Q: The target is a serine hydrolase from Nonomuraea fuscirosea.

Target sequence: MVKDLATGRVYRYHASERMITASTAKVQILMALLLRTPWKKVPAEVKRDAERMIRYSDNHAADRLWTRIGGAEGFNRAGRRLGLKHTVGVPGQCVDLYCWGITRTSVDDQVRLMTALVSGKSPLRAGDRAHVRRLMGAVVDGQNWGVSAAACDGERVALKNGWLKRVSTKRWATISVGLIRDGDGRDYALAVLTEGSSEVEAGIATVEGVVERIMRDFRDCRA

Starting minibinder sequence: SRNLTEKELEELVRLGKEKVRRYLEEHPEAREKKIRIVNVLFLGEEQYFFLNVVTGEYEIFQFF

Backbone model:
């Protein structure tokens, strides 16, 4: 799914289908935290966990923040406030466990989540939205693939990727969600969720090929 | 990350179920919850073992 947030022009394909989130759930965990506690009031140790969770995809930091927001109940409450329709956290006891990673979502809901990081109609404060985008723009090298493949030179990218192997089936889910801001300050929200790849590299190539191809229909890169 | 053989998968499932069993012996208050996830270090890699303790249904994931 790609959406031009200025005009509302959209490309959708299987956009309400529920698929596994993997590490892309970490953006909603941070937004759930900030809906309850403005960033300036977040304790320093929790701020460090939020940075590790988004920039480094740190799973243990995500578990601590998942517990802090009240687990599945807090995650779902934030989802309702953010207008999500297809995203439900897995109920259970997740002390030192990665329950957030097997959450199901849709590309519709991931674009709603990205829209809530840009829109003045968001339940998040403007400063908190800007902070989440800043962290998503600072994802470490080796993890900044996906929607970034559709960015032209000089365009800004805020993203969070996820990849997960189902050990019994030997199949990968590969997922990229983010925002591209062009040279004119126009924002595009992008979400591609895939499952069933036999290799992670093939899944990444699929995600990148899809976002590159669709974004050419929205605008061309200037030489 | 390489694919596990059938025998390696069977051993991982056994280890995951045993880790859940030991956890519930040490934390009897946790027996009220239907679903457990535990990490299992197996062949140098973390595996996330998801078990429904009521139905015996399971899945195993690696997150990155």

A: Every structure and outcome here is a computed prediction, with nothing measured in a laboratory.

Q: In the first round, do the binder mutations Ile60Leu and Phe64Leu together make it less effective at binding?

A: Yes, it is predicted to be less effective, so the starting design remains the incumbent, the best so far. In its third strand, Ile60 rests against target Val167 and Phe64 against target Trp163 and Trp172, and both make backbone hydrogen bonds to the target. The variant cannot be placed reliably, so its contacts cannot show which mutation is responsible.

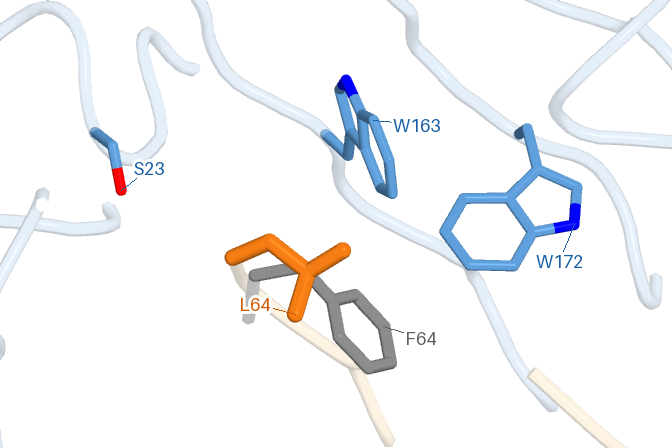
Phe64Leu is shown with the old side chain in gray, the new one in orange, and target Ser23, Trp163 and Trp172 in blue. In every panel, a dashed line is a polar contact in that particular model; the text follows the consensus of the predictions, so the two can differ.

Q: Is Phe63Ile expected to raise or lower affinity?

A: It is expected to raise it, and the variant becomes the incumbent. On the third strand, Phe63 touches target Tyr98, Gly101, Ile102 and Leu164. Isoleucine keeps Gly101 and Leu164, reaches target Ala22 and Trp100, and hydrogen-bonds through its backbone to target Asn59. A compact, branched side chain may settle into this largely nonpolar pocket more easily than a ring.

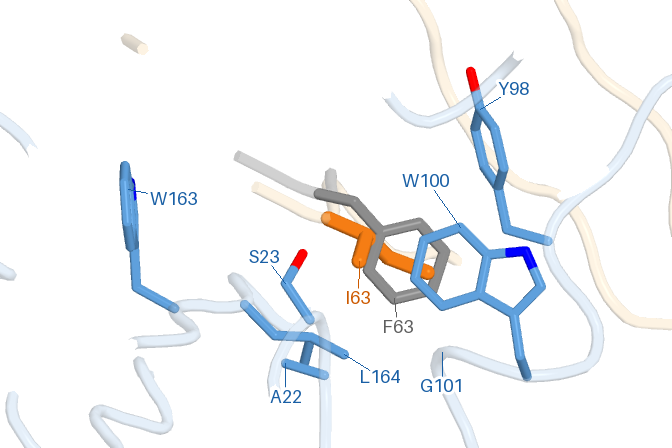
Phe63Ile is shown among target Ala22, Tyr98, Trp100, Gly101 and Leu164.

Q: Where does Arg36Ile stand relative to the incumbent?

A: Far ahead in predicted binding, so it is carried forward. Either side chain at this first-strand position lies against target Gln93. Nearby, binder Val38 gains contact with target Val95, while binder Ile63 loses its links to target Asn59 and Trp100. These shifts hardly explain so large a gain. Isoleucine favors strand conformations and may steady this stretch of the binder.

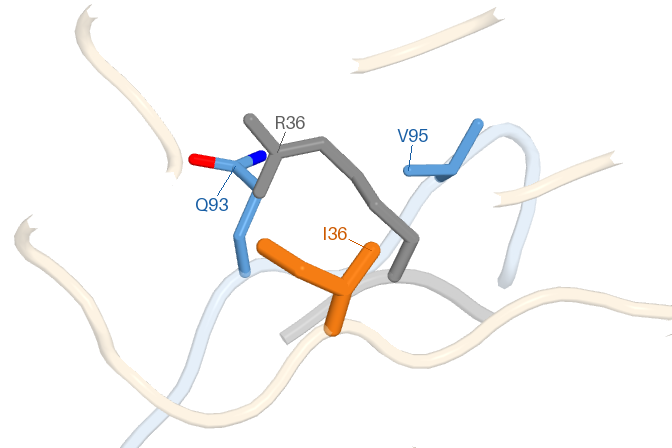
Arg36Ile is shown beside target Gln93 and Val95.

Q: Does combining Glu10Lys with Phe64His enhance binding?

A: No, modelled binding is essentially unchanged, and the incumbent stays. Binder position 10, in the first helix, has no lasting contact with the target before or after. His64 preserves phenylalanine's backbone hydrogen bonds to target Ser23 and Trp163 and its packing against Trp163 and Trp172, suggesting that another flat ring can serve here.

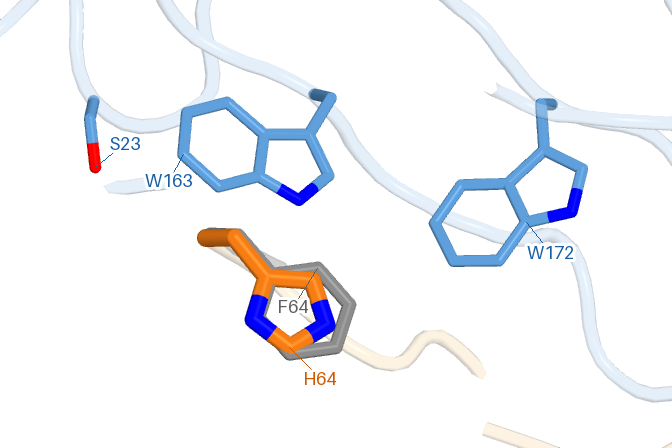
Phe64His is shown with target Ser23, Trp163 and Trp172.

Q: Do Tyr23Ile and Phe64Thr leave the binder less effective?

A: Yes, much less effective in the prediction, and neither is kept. In the incumbent, Tyr23 in the first helix leans on target Gln93 and Val95, while Phe64 meets the two target tryptophans. The variant has no dependable bound structure. Removing rings from two separate patches could plausibly be costly, but the effects cannot be separated.

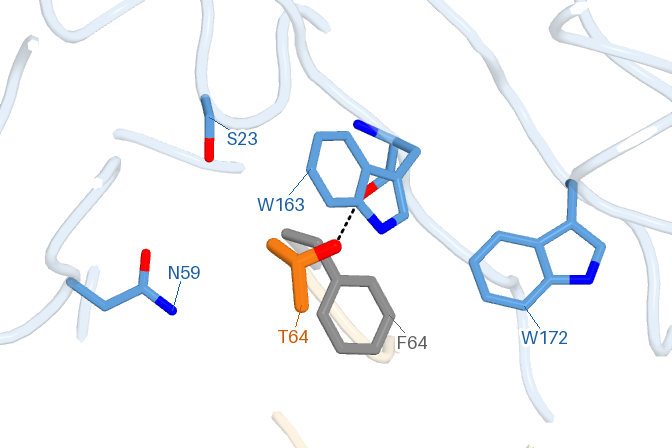
Phe64Thr is shown near target Ser23, Asn59, Trp163 and Trp172.

Q: Should Asn3Gly strengthen or weaken affinity?

A: It is expected to weaken it, so Asn3 stays. From the binder's opening loop, asparagine hydrogen-bonds to target Lys165 and lies against Lys170, whereas glycine only grazes them. Binder Arg2 also loses its backbone bond to target Lys165, and binder Ser1 leaves target Trp172. Losing the side chain and gaining flexibility probably loosens the loop.

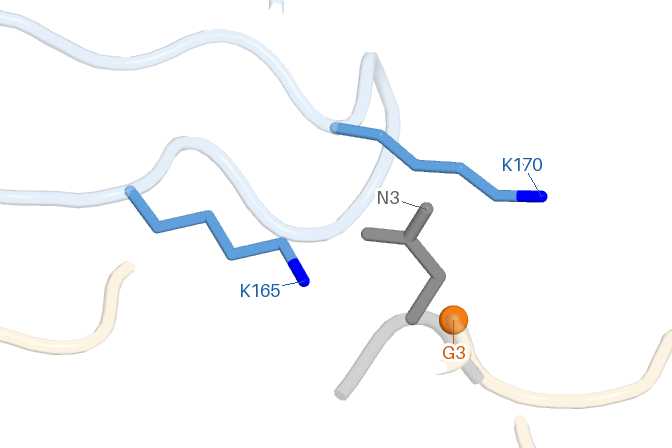
Asn3Gly is shown beside target Lys165 and Lys170.

Q: How does Leu4Val compare with the incumbent?

A: It is about level in predicted binding and is not adopted. Leu4, in the same loop, rests on target Val167, while the shorter valine just brushes Val167 and Lys170. That packing seems to contribute little.

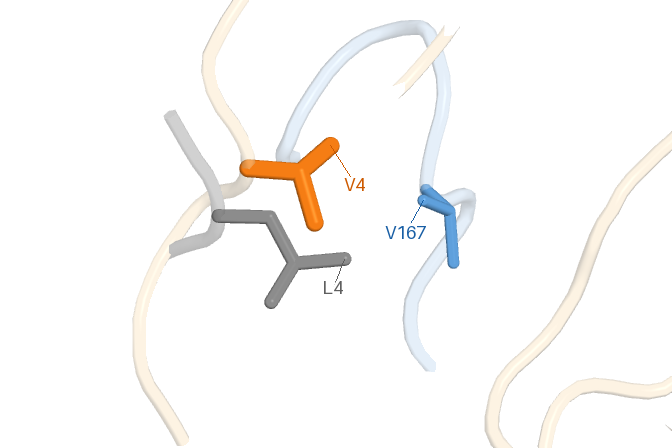
Leu4Val is shown next to target Val167.

Q: Does Phe64Leu on its own improve binding?

A: No, it reduces predicted binding, and Phe64 stays. Leucine still touches target Trp163 and Trp172, but loses the backbone-to-backbone pairing with target Ser23, although a hydrogen bond to that residue remains. Since the histidine variant holds level, a flat aromatic face probably suits these tryptophans better than hydrophobicity alone.

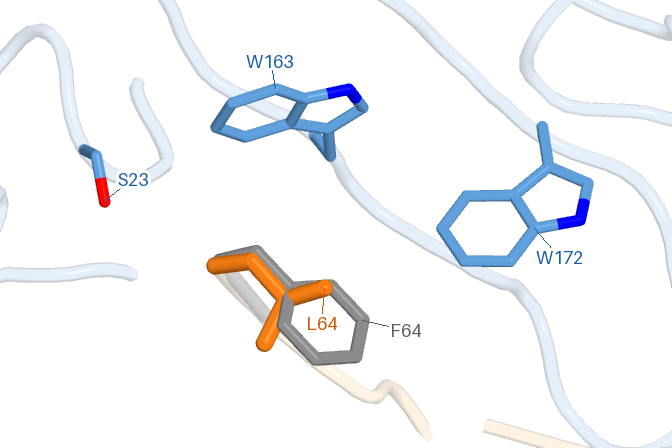
Phe64Leu is shown with target Ser23, Trp163 and Trp172.

Q: Does Glu46Ile make the binder less effective?

A: No, it is predicted to be about equally effective, and the incumbent is unchanged. Glu46, on the second strand, has only glancing contact with target His60 and Tyr98. Isoleucine sits more fully against Tyr98, but the added nonpolar contact brings no evident benefit.

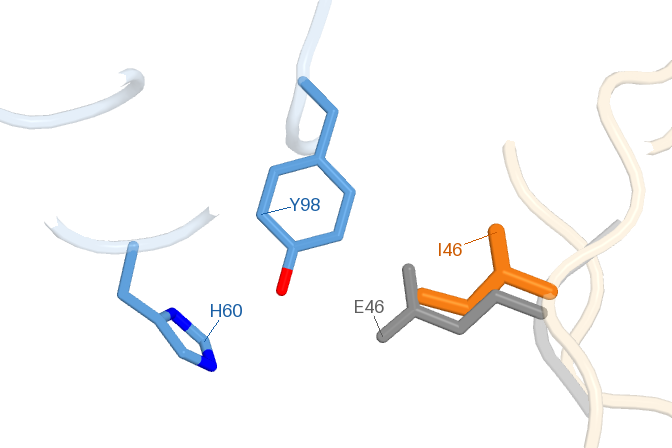
Glu46Ile is shown near target His60 and Tyr98.

Q: Is pairing Ile37Tyr with Tyr48Leu expected to enhance or reduce affinity?

A: It is expected to enhance it, and both mutations join the incumbent. On the first strand, Tyr37 keeps isoleucine's backbone bonds to target Gln93 and Val95 and its contacts with Cys94 and Ile102. It gives up target Leu97, but reaches Val90, Gly92 and Cys99 and hydrogen-bonds to the backbone of Pro91. On the second strand, binder Leu48 retains the contact with target Tyr98 and adds Ile102. The smaller residue may make room for the larger one, though neither mutation can be credited alone.

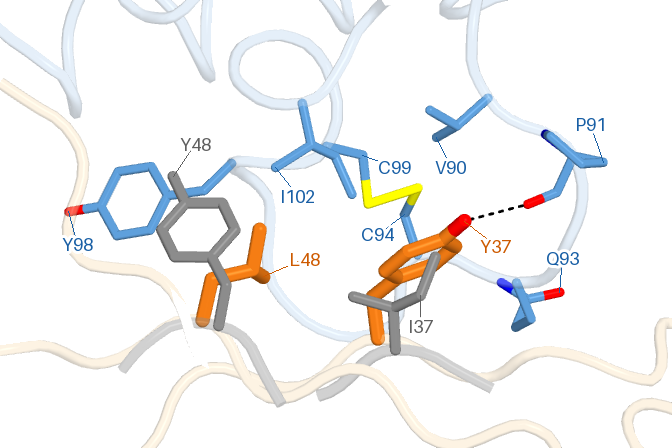
Ile37Tyr and Tyr48Leu are shown among target Val90, Pro91, Gln93, Cys94, Tyr98, Cys99 and Ile102.

Q: Where does Ile63Asn fall against this incumbent?

A: Far behind in predicted binding, so it is dropped. In the incumbent, Ile63 nestles among target Ala22, Tyr98, Trp100, Gly101 and Leu164 and again has its backbone bond to Asn59. Asparagine loses all of these and touches only target Trp172, while binder Ser1, Leu4 and Leu9 also lose contacts. A polar amide is probably poorly compensated for shedding water in this pocket.

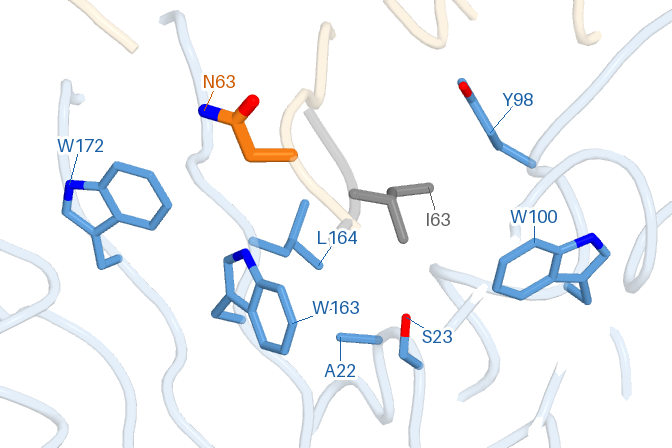
Ile63Asn is shown with target Ala22, Tyr98, Trp100, Leu164 and Trp172.

Q: Does Phe50Val enhance binding?

A: No, computed binding is about the same, and Phe50 remains. This second-strand residue has had no persistent target contact since Tyr37 and Leu48 arrived, and valine merely skims target Ile102. With both of those binder residues covering Ile102, the ring appears dispensable for the interface.

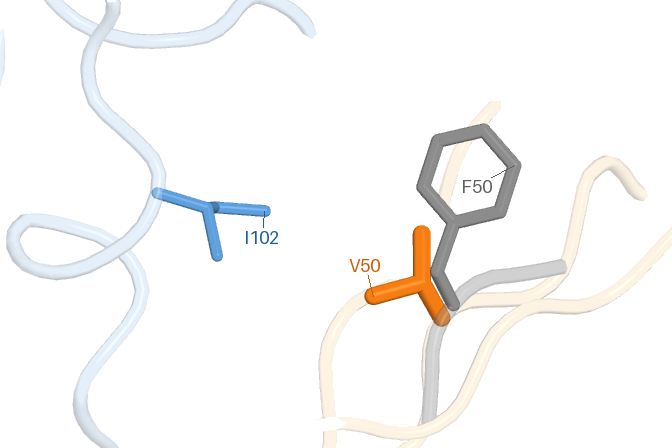
Phe50Val is shown beside target Ile102.

Q: Do Asn39Glu and Ile60Val together make the binder less effective?

A: Yes, predicted binding is weaker, and neither is kept. On the first strand, Glu39 retains asparagine's backbone bond and packing with target Asp96 but loses Tyr98. Binder Val60 engages target Val167 as isoleucine does. A negative charge beside Asp96 is a plausible cause, although the smaller side chain at position 60 may also matter.

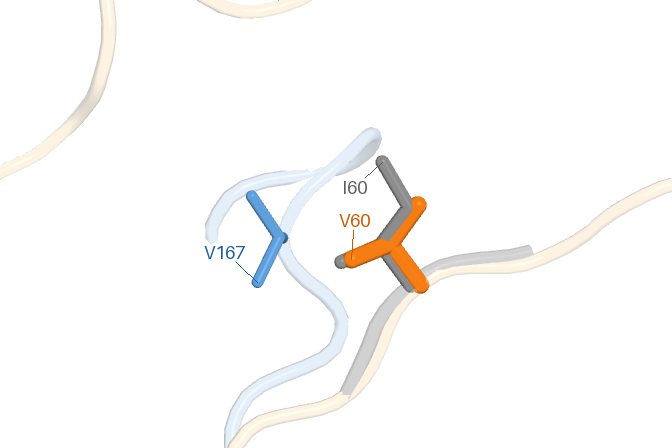
Ile60Val is shown against target Val167.

Q: Are Gln62Trp and Phe64Trp expected to raise or lower affinity?

A: The pair is expected to lower it, so the incumbent holds. On the third strand, Trp62 keeps glutamine's backbone bond to target Lys165 but trades Val167 for Trp163 and Trp172. Binder Trp64 keeps its backbone bonds and its contact with target Trp163, yet loses Trp172. The two bulky rings may compete for one surface.

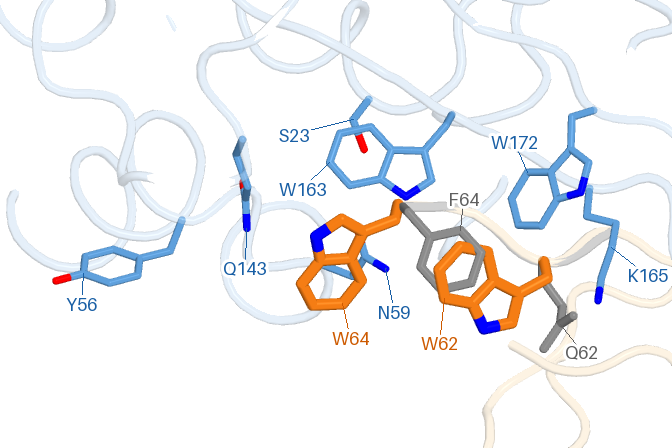
Gln62Trp and Phe64Trp are shown with target Ser23, Trp163, Lys165 and Trp172.

Q: Where does Ile63Tyr stand relative to the incumbent?

A: Behind it in modelled binding, so Ile63 stays. Tyrosine keeps most of the pocket contacts and adds hydrogen bonds to the backbone of target Tyr98 and Gly101, but misses Ala22, as phenylalanine does. Binder Gln62 also slips off target Val167. Fit seems to matter more here than extra hydrogen bonds.

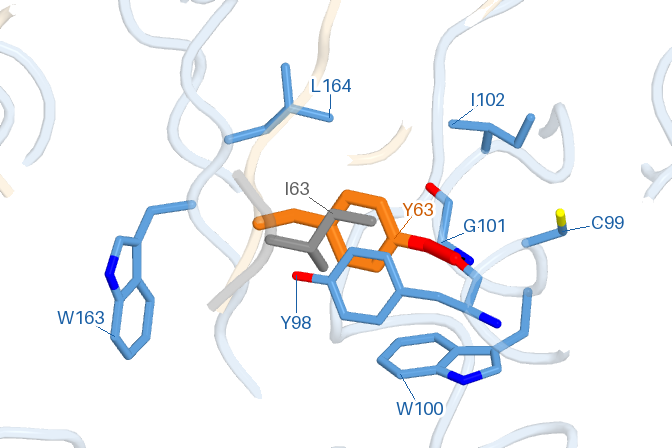
Ile63Tyr is shown among target Tyr98, Trp100, Gly101 and Leu164.

Q: Which design is best overall?

A: The one carrying Arg36Ile, Ile37Tyr, Tyr48Leu and Phe63Ile. It is predicted to bind far better than the starting design, and its interface is modelled with confidence.

Its sequence: SRNLTEKELEELVRLGKEKVRRYLEEHPEAREKKIIYVNVLFLGEEQLFFLNVVTGEYEIFQIF

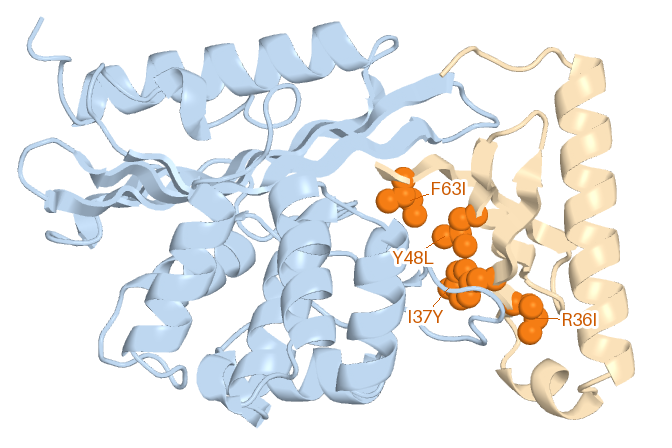
The whole final complex is shown with the target in pale blue, the binder in pale orange and the side chains that differ from the start as orange spheres.

Q: What does this target want from a binder?

A: The predictions favor two stretches of backbone pairing: binder positions 60, 62 and 64 with target Val167, Lys165 and Trp163, and binder positions 35 and 37 with the target loop around Gln93 and Val95.

On the binder's third strand, they favor a compact hydrophobic residue such as isoleucine at 63 and a modest ring, phenylalanine or histidine, at 64. They also favor isoleucine over arginine at 36, Tyr37 together with Leu48 around target Ile102, and Asn3 bonding to target Lys165. Binder positions 4, 10, 46 and 50 appear to tolerate the substitutions tried.

The predictions argue against aromatic rings and especially asparagine at 63, leucine at 64 and glycine at 3. On evidence from paired mutations only, they also disfavor removing the rings at 23 and 64, placing tryptophans at both 62 and 64, and combining Val60 with an acidic residue at 39, beside target Asp96.